Reading a nanobody interface on a bacterial HEAT repeat protein

The target is a bacterial HEAT repeat domain-containing protein, or possibly one domain of it. The binding site spans several helices and their neighboring loops.

Target sequence: MSNKFLIQALQEHNLPVWDKLHIVLDLAEKKDNEIYPIILDFIEQPEFKRCKGTLIYALENYPPEPLFEKAIDWLIHGEFEVAHGAFNIINKISKLSGDQVDNAYEIIKTFSTNHQNERWRTELLNDVLDMFE

Starting nanobody sequence: EVQLVESGGGLVQPGGSLRLSCAASGYTLGTAHVGWYRQAPGKGREFVAAINWYGRTYYADSVKGRFTISRDNSKNTVYLQMNSLRAEDTAVYYCAAKEFEDDPYDYWGQGTQVTVSS

A model of the two together, with the target as the first chain:
């Protein structure tokens, strides 16, 4: 089945979420360029609120640098699999500007100061802060 | 009726190994998100390991490199292989399952005791 046919199927509202996730994972593993903006859109849709971790896992197949600011947000606010997918994206970035690092550091420290976090999130946030030193 | 049943716990010396099993009835684990949690006396329940519906695994930092989660869909069972056990691993271990990764867990097992002591 061609990539174009699969991408068109994703736009149908009657396709079950599970089937959409299978298509997304298949195309992302192949690094399809047309699926990339669709994944970003899906992450913001209510239909996928329960399975954002799968969508972020699909994004791990793509260059991580454009995702840095989104990944910081997902790291802080996401559930377990979303936050871990965000960490994996951040961990693959080889170059960041000083301003990007300073902004991310401040966001993470402010969040950590204002919230009681489960141990796994505290460990994850500290791992990211250690990358920035 | 959905049941998750843990087994394989017991008493083991430091450095030893145990293999926990989580078998499901009335529920298919092969398309589920399955996690292992543990609770030591007087402490909150904490995350240990998870496997999601497409086979990706996650581990708490304290168990990385020592524990391995796996799934056998033909037996509708998830395993936790625990190697290089330490006294701080002593806890009741629970498996839990949910349909979507961002849901709360729908089902919990009764737990199995793991005791690491010389």

All structures and outcomes here are computed predictions, and none has been measured. Numbering is sequential along each chain and follows no antibody scheme. Mutations are always in the binder, whose CDRs are its variable loops. Each design is built on and compared with the current lead, initially the starting nanobody, and its mutations carry forward only if it takes the lead.

What does N52S/Y58G/E101R do to the starting nanobody?

Result: Predicted binding is much weaker, and no reliable pose emerges. In CDR2, binder Asn52 only grazed target Glu81, but Tyr58 lay against target Phe80, Glu81 and His84, which glycine cannot cover. In CDR3, binder Glu101 hydrogen-bonded to the backbone of target Gly53 and Thr54, a role that probably does not suit arginine.

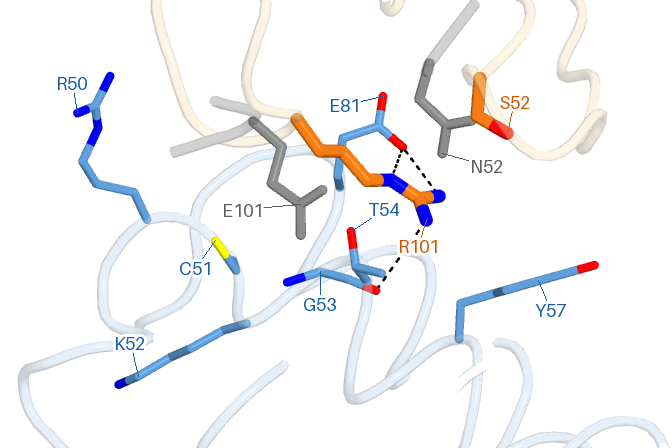
E101R and N52S near target Gly53, Thr54 and Glu81, with old side chains gray, new ones orange and target residues blue. These views use one predicted model apiece and draw its polar contacts as dashes; only those that persist from model to model count as bonds in the text.

How does Y54F/R56K/E101W compare?

Result: This design is predicted to bind worse. In CDR2, Phe54 keeps tyrosine's packing on target Leu25, Thr54 and Tyr57, but Lys56 lacks arginine's salt bridge to target Glu60. Binder Trp101 rests on target Phe80 and Glu81, giving up the hydrogen bonds to Arg50, Gly53 and Thr54. Binder Asp102 loses its backbone bonds too, so a bulky ring may dislodge CDR3.

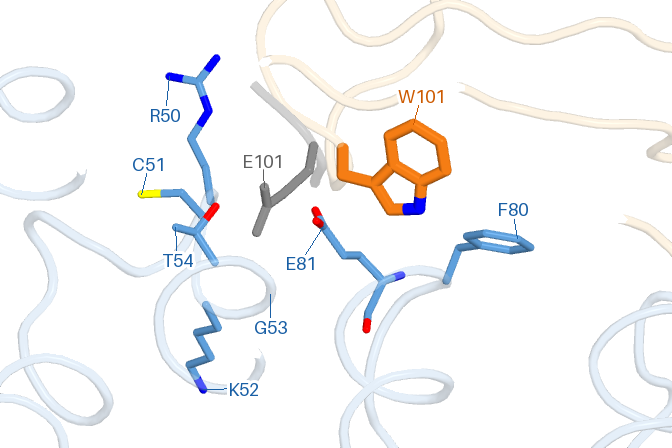
E101W with target Arg50, Gly53, Thr54, Phe80 and Glu81.

What follows from Y54T/Y58K/D103Q?

Result: Predicted affinity decreases sharply, with no dependable pose. Both CDR2 tyrosines lose rings that lay on the target, and CDR3 gives up the salt bridge from Asp103 to target Arg50. Any of these losses could contribute.

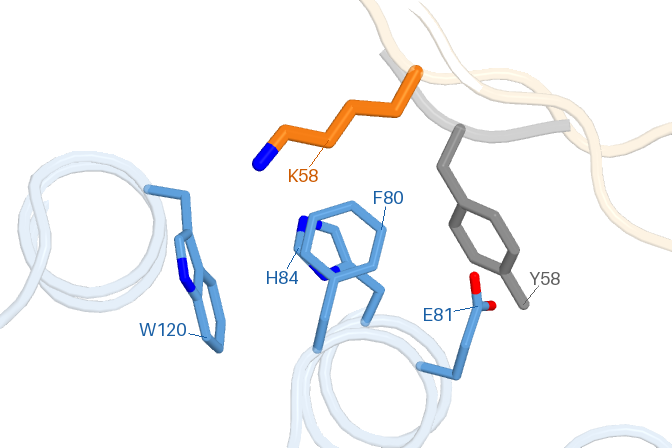
Y58K with target Phe80, Glu81 and His84.

What is the effect of Y54F/Y58F/E101D?

Result: Predicted binding is improved, and this design becomes the current lead. Both phenylalanines keep the tyrosines' packing, suggesting that the hydroxyls are dispensable. Binder Asp101 still hydrogen-bonds to target Arg50 and Thr54, while binder His33 (CDR1) and Asn52 gain packing on target Glu81. The shorter acid may fit more neatly, although it remains near the like charge of Glu81.

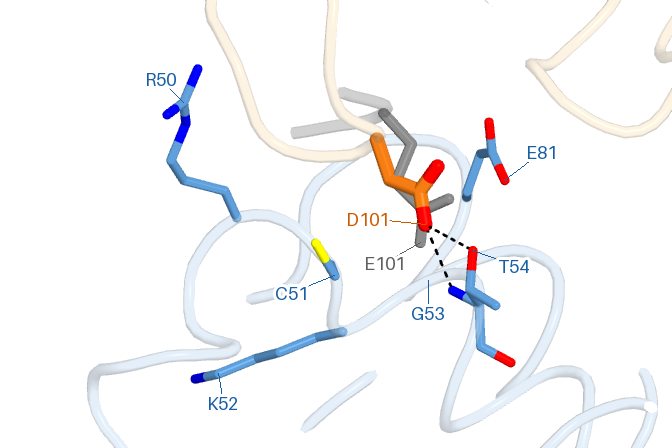
E101D with target Arg50, Cys51, Gly53, Thr54 and Glu81.

How does F58W/F100Y/D102G fare?

Result: Predicted affinity increases greatly, and these mutations join the current lead. Binder Trp58 offers a broader ring to target Phe80, Glu81 and His84. In CDR3, Tyr100 keeps phenylalanine's contacts with target Trp18, Arg50 and Cys51 and adds Val17 and Leu21. Binder Gly102 drops aspartate's contacts with target Lys52 and Glu79 but retains backbone bonding to Arg50. Removing an acid beside Glu79 and freeing the backbone may help the loop settle. Elsewhere, binder His33 reaches target Phe80, and framework Phe47 reaches target Trp120. No single mutation can claim the gain.

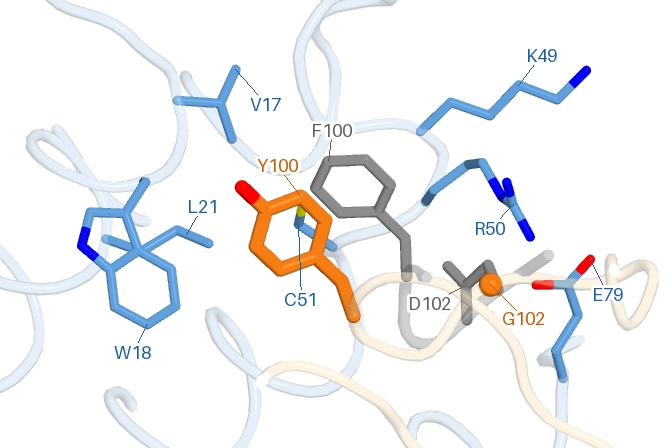
F100Y and D102G with target Val17, Trp18, Leu21, Arg50 and Glu79.

What happens with N52V/W53Y/D101Y?

Result: The mutations are predicted to destabilize the complex severely, leaving the pose uncertain. Valine cannot reproduce the lead's hydrogen bond from Asn52 to target Glu81. In CDR2, Trp53 covered target Trp18, Leu21, His22 and Leu25 and bonded to Thr54, perhaps too much for tyrosine to replace. A ring at binder position 101 again displaces an acid that bonded to the target backbone.

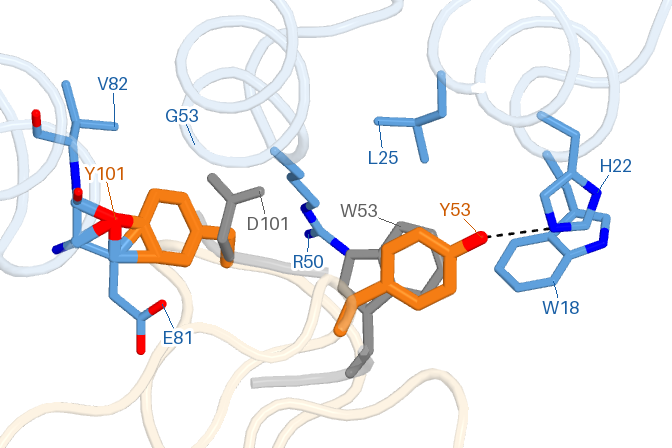
D101Y and W53Y with target Trp18, His22, Leu25, Gly53 and Glu81.

Where does N52S/F54M/P104T stand?

Result: It is predicted to bind far worse. Binder Ser52 hardly reaches target Glu81, losing asparagine's hydrogen bond. Binder Met54 keeps phenylalanine's packing on target Thr54 and Tyr57 and adds Leu25. In CDR3, Thr104 loses proline's backbone bond to target Arg50, and Asp101 loses its own, so proline's rigidity may help shape the loop.

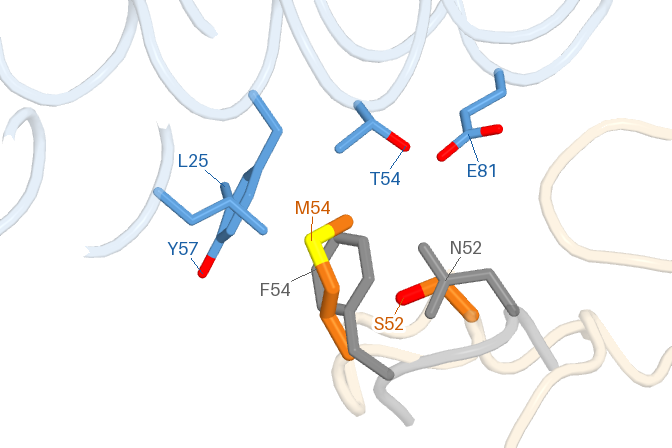
F54M and N52S with target Leu25, Thr54, Tyr57 and Glu81.

What does N52E/P104A/D106E change?

Result: Predicted binding is greatly reduced. Binder Glu52 sets an acid against target Glu81 without asparagine's hydrogen bond. In CDR3, Ala104 and Glu106 lose the backbone bond and salt bridge that their predecessors made with target Arg50. A new salt bridge from binder Lys98 to target Glu81 apparently cannot compensate.

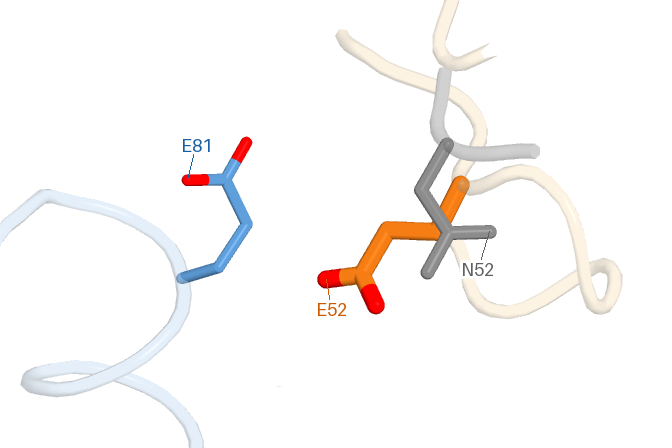
N52E with target Glu81.

How does the lead respond to R56Y/Y100N/D103E?

Result: Predicted binding is far weaker, and the binder cannot be placed with confidence. Tyrosine lacks the charge with which binder Arg56 paired with target Glu60. Binder Asn100 is probably too small and polar to cover target Val17, Trp18 and Leu21. Binder Asp103, which made a backbone hydrogen bond with target Glu79, becomes a longer acid.

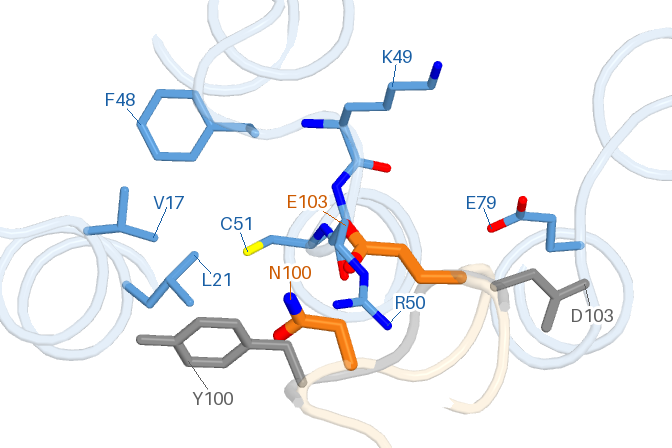
Y100N and D103E, laid onto the lead's pose, with target Val17, Leu21, Arg50 and Glu79.

What comes of W53L/W58L/G102E?

Result: Predicted affinity decreases steeply, and no trustworthy pose is found. Leucine is hydrophobic but lacks the broad face that these tryptophans presented to target Leu21 and Phe80, respectively. Binder Glu102 also puts an acid back where aspartate had touched target Glu79.

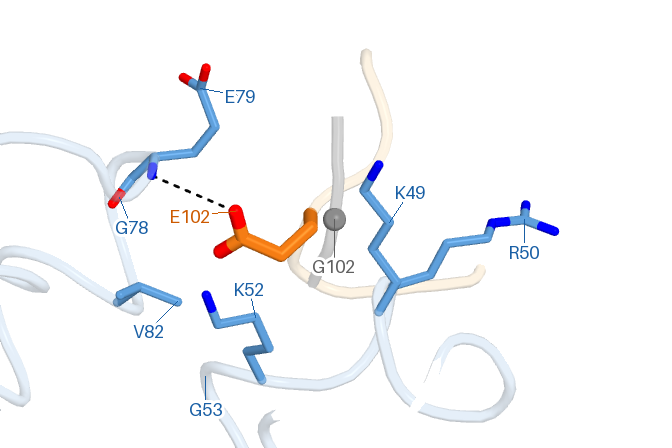
G102E with target Arg50, Lys52 and Glu79.

What is the outcome of E99K/D103L/D106T, all in CDR3?

Result: This design is predicted to bind much worse. Binder Glu99 only brushed target Arg50, and Lys99 finds no lasting partner. Binder Leu103 trades the contacts with target Glu79 for packing on Arg50, while Thr106 loses the salt bridge to Arg50. A less acidic loop may suit that arginine poorly.

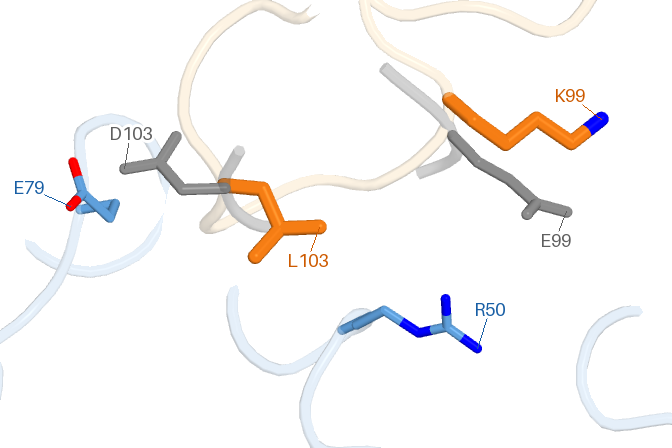
D103L and E99K with target Arg50 and Glu79.

How does A50V/F54W/R56N, all in CDR2, perform?

Result: The set is predicted to destabilize the complex substantially. Binder Val50 packs against target Phe80, which alanine scarcely reached, and Trp54 keeps phenylalanine's partners. Binder Asn56 still touches target Tyr57 but loses the Glu60 salt bridge. Binder His33 also leaves target Phe80, and Asn52 leaves Glu81, so the added bulk may displace useful neighbors.

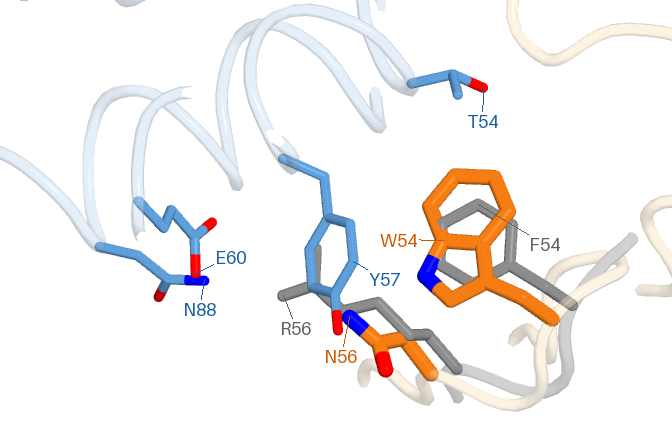
F54W and R56N with target Thr54, Tyr57 and Glu60.

What does W58L/E99D/Y100E do?

Result: Predicted binding is sharply reduced, with no credible pose. E99D shortens a side chain that made little contact. More likely causes are the loss of binder Trp58 from target Phe80 and His84, and a charge replacing Tyr100 beside nonpolar target Val17 and Leu21.

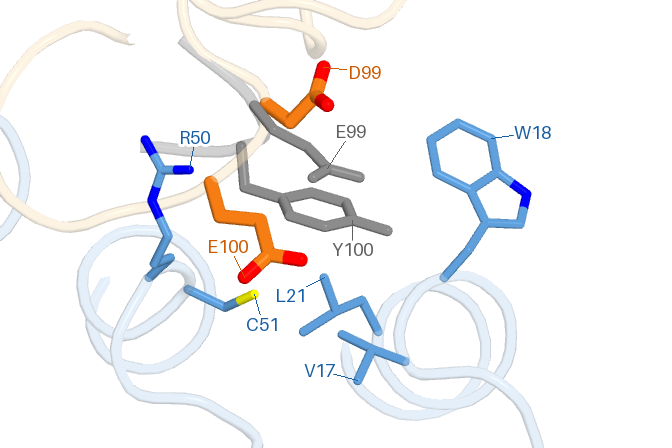
Y100E and E99D, laid onto the lead's pose, with target Val17, Trp18, Leu21 and Arg50.

How does F54W/Y100S/G102Y measure up?

Result: Predicted binding is much weaker. Binder Trp54 adds a hydrogen bond to target Thr54, but Ser100 gives up tyrosine's packing and only skims target Arg50. Binder Tyr102 loses glycine's backbone bonding to that arginine and merely grazes target Lys49. The new ring thus appears to be no substitute for the one removed.

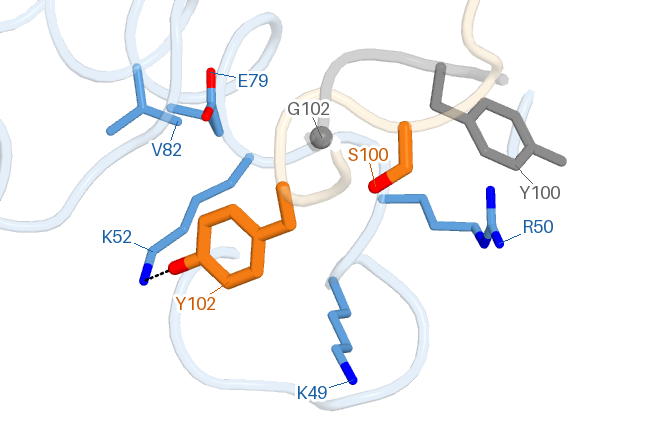
Y100S and G102Y, with the lead laid onto the new pose, near target Lys49, Arg50 and Glu79.

What follows from R56V/K98Q/Y100V?

Result: Predicted affinity decreases greatly, and the pose is unresolved. Binder Lys98 had only marginal contact with target Arg50. Valine, however, cannot form the salt bridge from binder position 56 to target Glu60, and at position 100 it is probably too short to span target Val17 to Cys51.

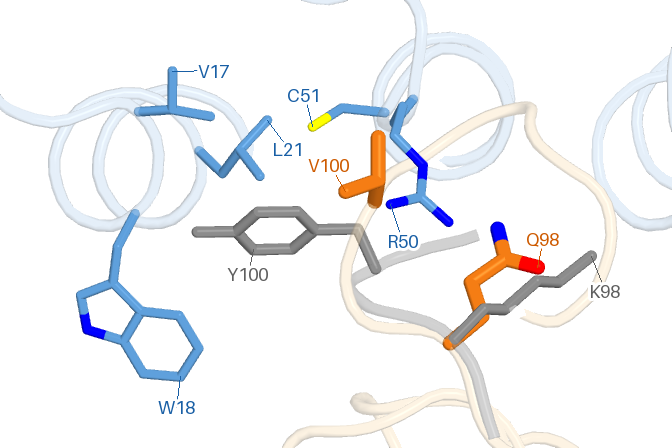
Y100V and K98Q, laid onto the lead's pose, with target Val17, Trp18, Leu21, Arg50 and Cys51.

What is the effect of F54E/Y100F/G102L?

Result: The design is predicted to bind far worse. Binder Glu54 stops packing on target Thr54 and brings a like charge near Glu81, while binder Arg56 loses its salt bridge. Binder Phe100 keeps most of tyrosine's contacts, missing target Val17. Binder Leu102 packs on target Arg50 in place of glycine's backbone bonding. The misplaced acid and the bulkier loop are plausible causes.

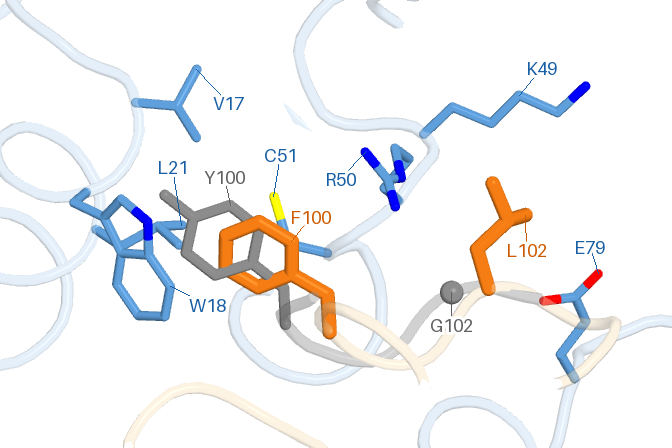
Y100F and G102L with target Val17, Trp18, Leu21 and Arg50.

What happens with D101N/G102M/D103E?

Result: Predicted binding is heavily reduced. Binder Asn101 bonds to target Glu79 and Glu81, abandoning Arg50, Gly53 and Thr54. Binder Met102 packs on target Lys49 and Arg50 without glycine's backbone bonding, and Glu103 leaves target Glu79. Asparagine matches aspartate in size, so the charge may help position this loop, although the accompanying mutations could also explain the shift.

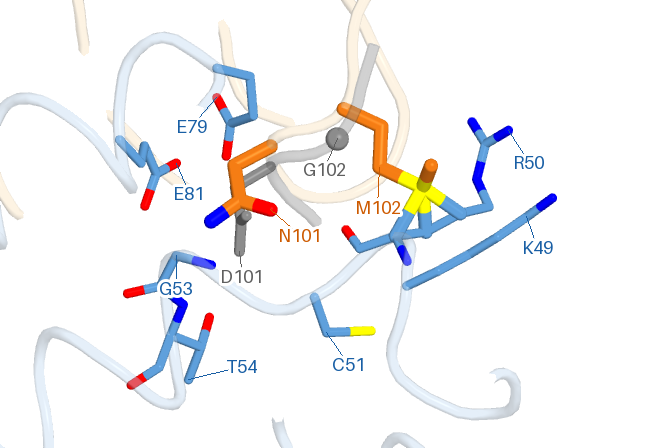
D101N and G102M with target Arg50, Gly53, Thr54, Glu79 and Glu81.

How does R56Y/K98I/D101T fare?

Result: It is predicted to destabilize the complex strongly, with no convincing pose. Binder Lys98 made little contact, but Arg56 supplied the salt bridge to target Glu60. Threonine also lacks the carboxylate that binder Asp101 offered to the backbone of target Gly53 and Thr54.

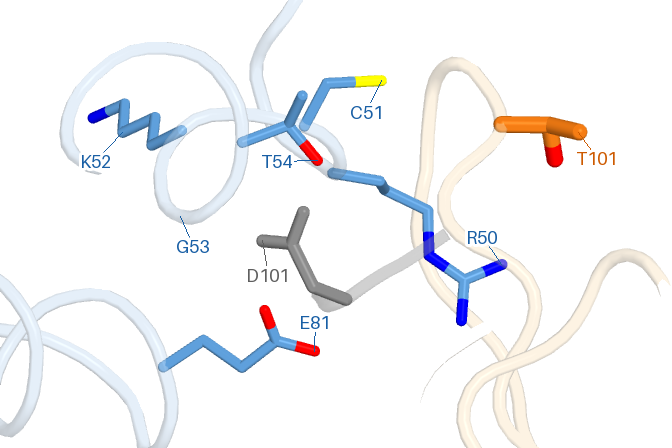
D101T, laid onto the lead's pose, with target Arg50, Gly53, Thr54 and Glu81.

The best design overall carries Y54F/F100Y/E101D/D102G and tryptophan at position 58, reached through Y58F and then F58W. It is predicted to bind far better than the starting nanobody, with a confidently modelled interface.

Final nanobody sequence: EVQLVESGGGLVQPGGSLRLSCAASGYTLGTAHVGWYRQAPGKGREFVAAINWFGRTWYADSVKGRFTISRDNSKNTVYLQMNSLRAEDTAVYYCAAKEYDGDPYDYWGQGTQVTVSS

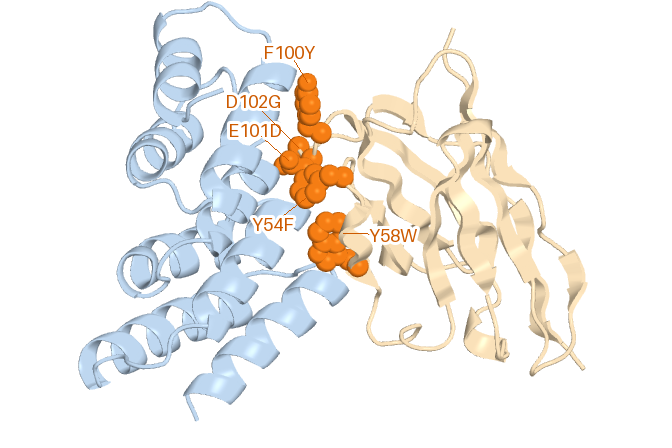
The whole final complex, with the target pale blue, the binder pale orange and side chains that differ from the start as orange spheres.

Because mutations always came together, what this target wants is an inference. The predictions favor broad aromatic side chains: binder Trp53 and Tyr100 on the patch around target Trp18 and Leu21, Trp58 on target Phe80, Glu81 and His84, and Phe54 on target Tyr57. They favor binder Arg56 opposite target Glu60, and His33 and Asn52 as hydrogen-bond partners for target Glu81. In CDR3, they favor the short acid Asp101 at target Gly53 and Thr54, with Gly102 and Pro104 presenting backbone to target Arg50, Asp103 beside target Glu79 and Asp106 pairing with Arg50.

The predictions argue against small or charged replacements for the rings at binder positions 53, 54, 58 and 100, losing the arginine at 56 or the acid at 101, adding bulk at 102, and placing an acid at 52 beside target Glu81.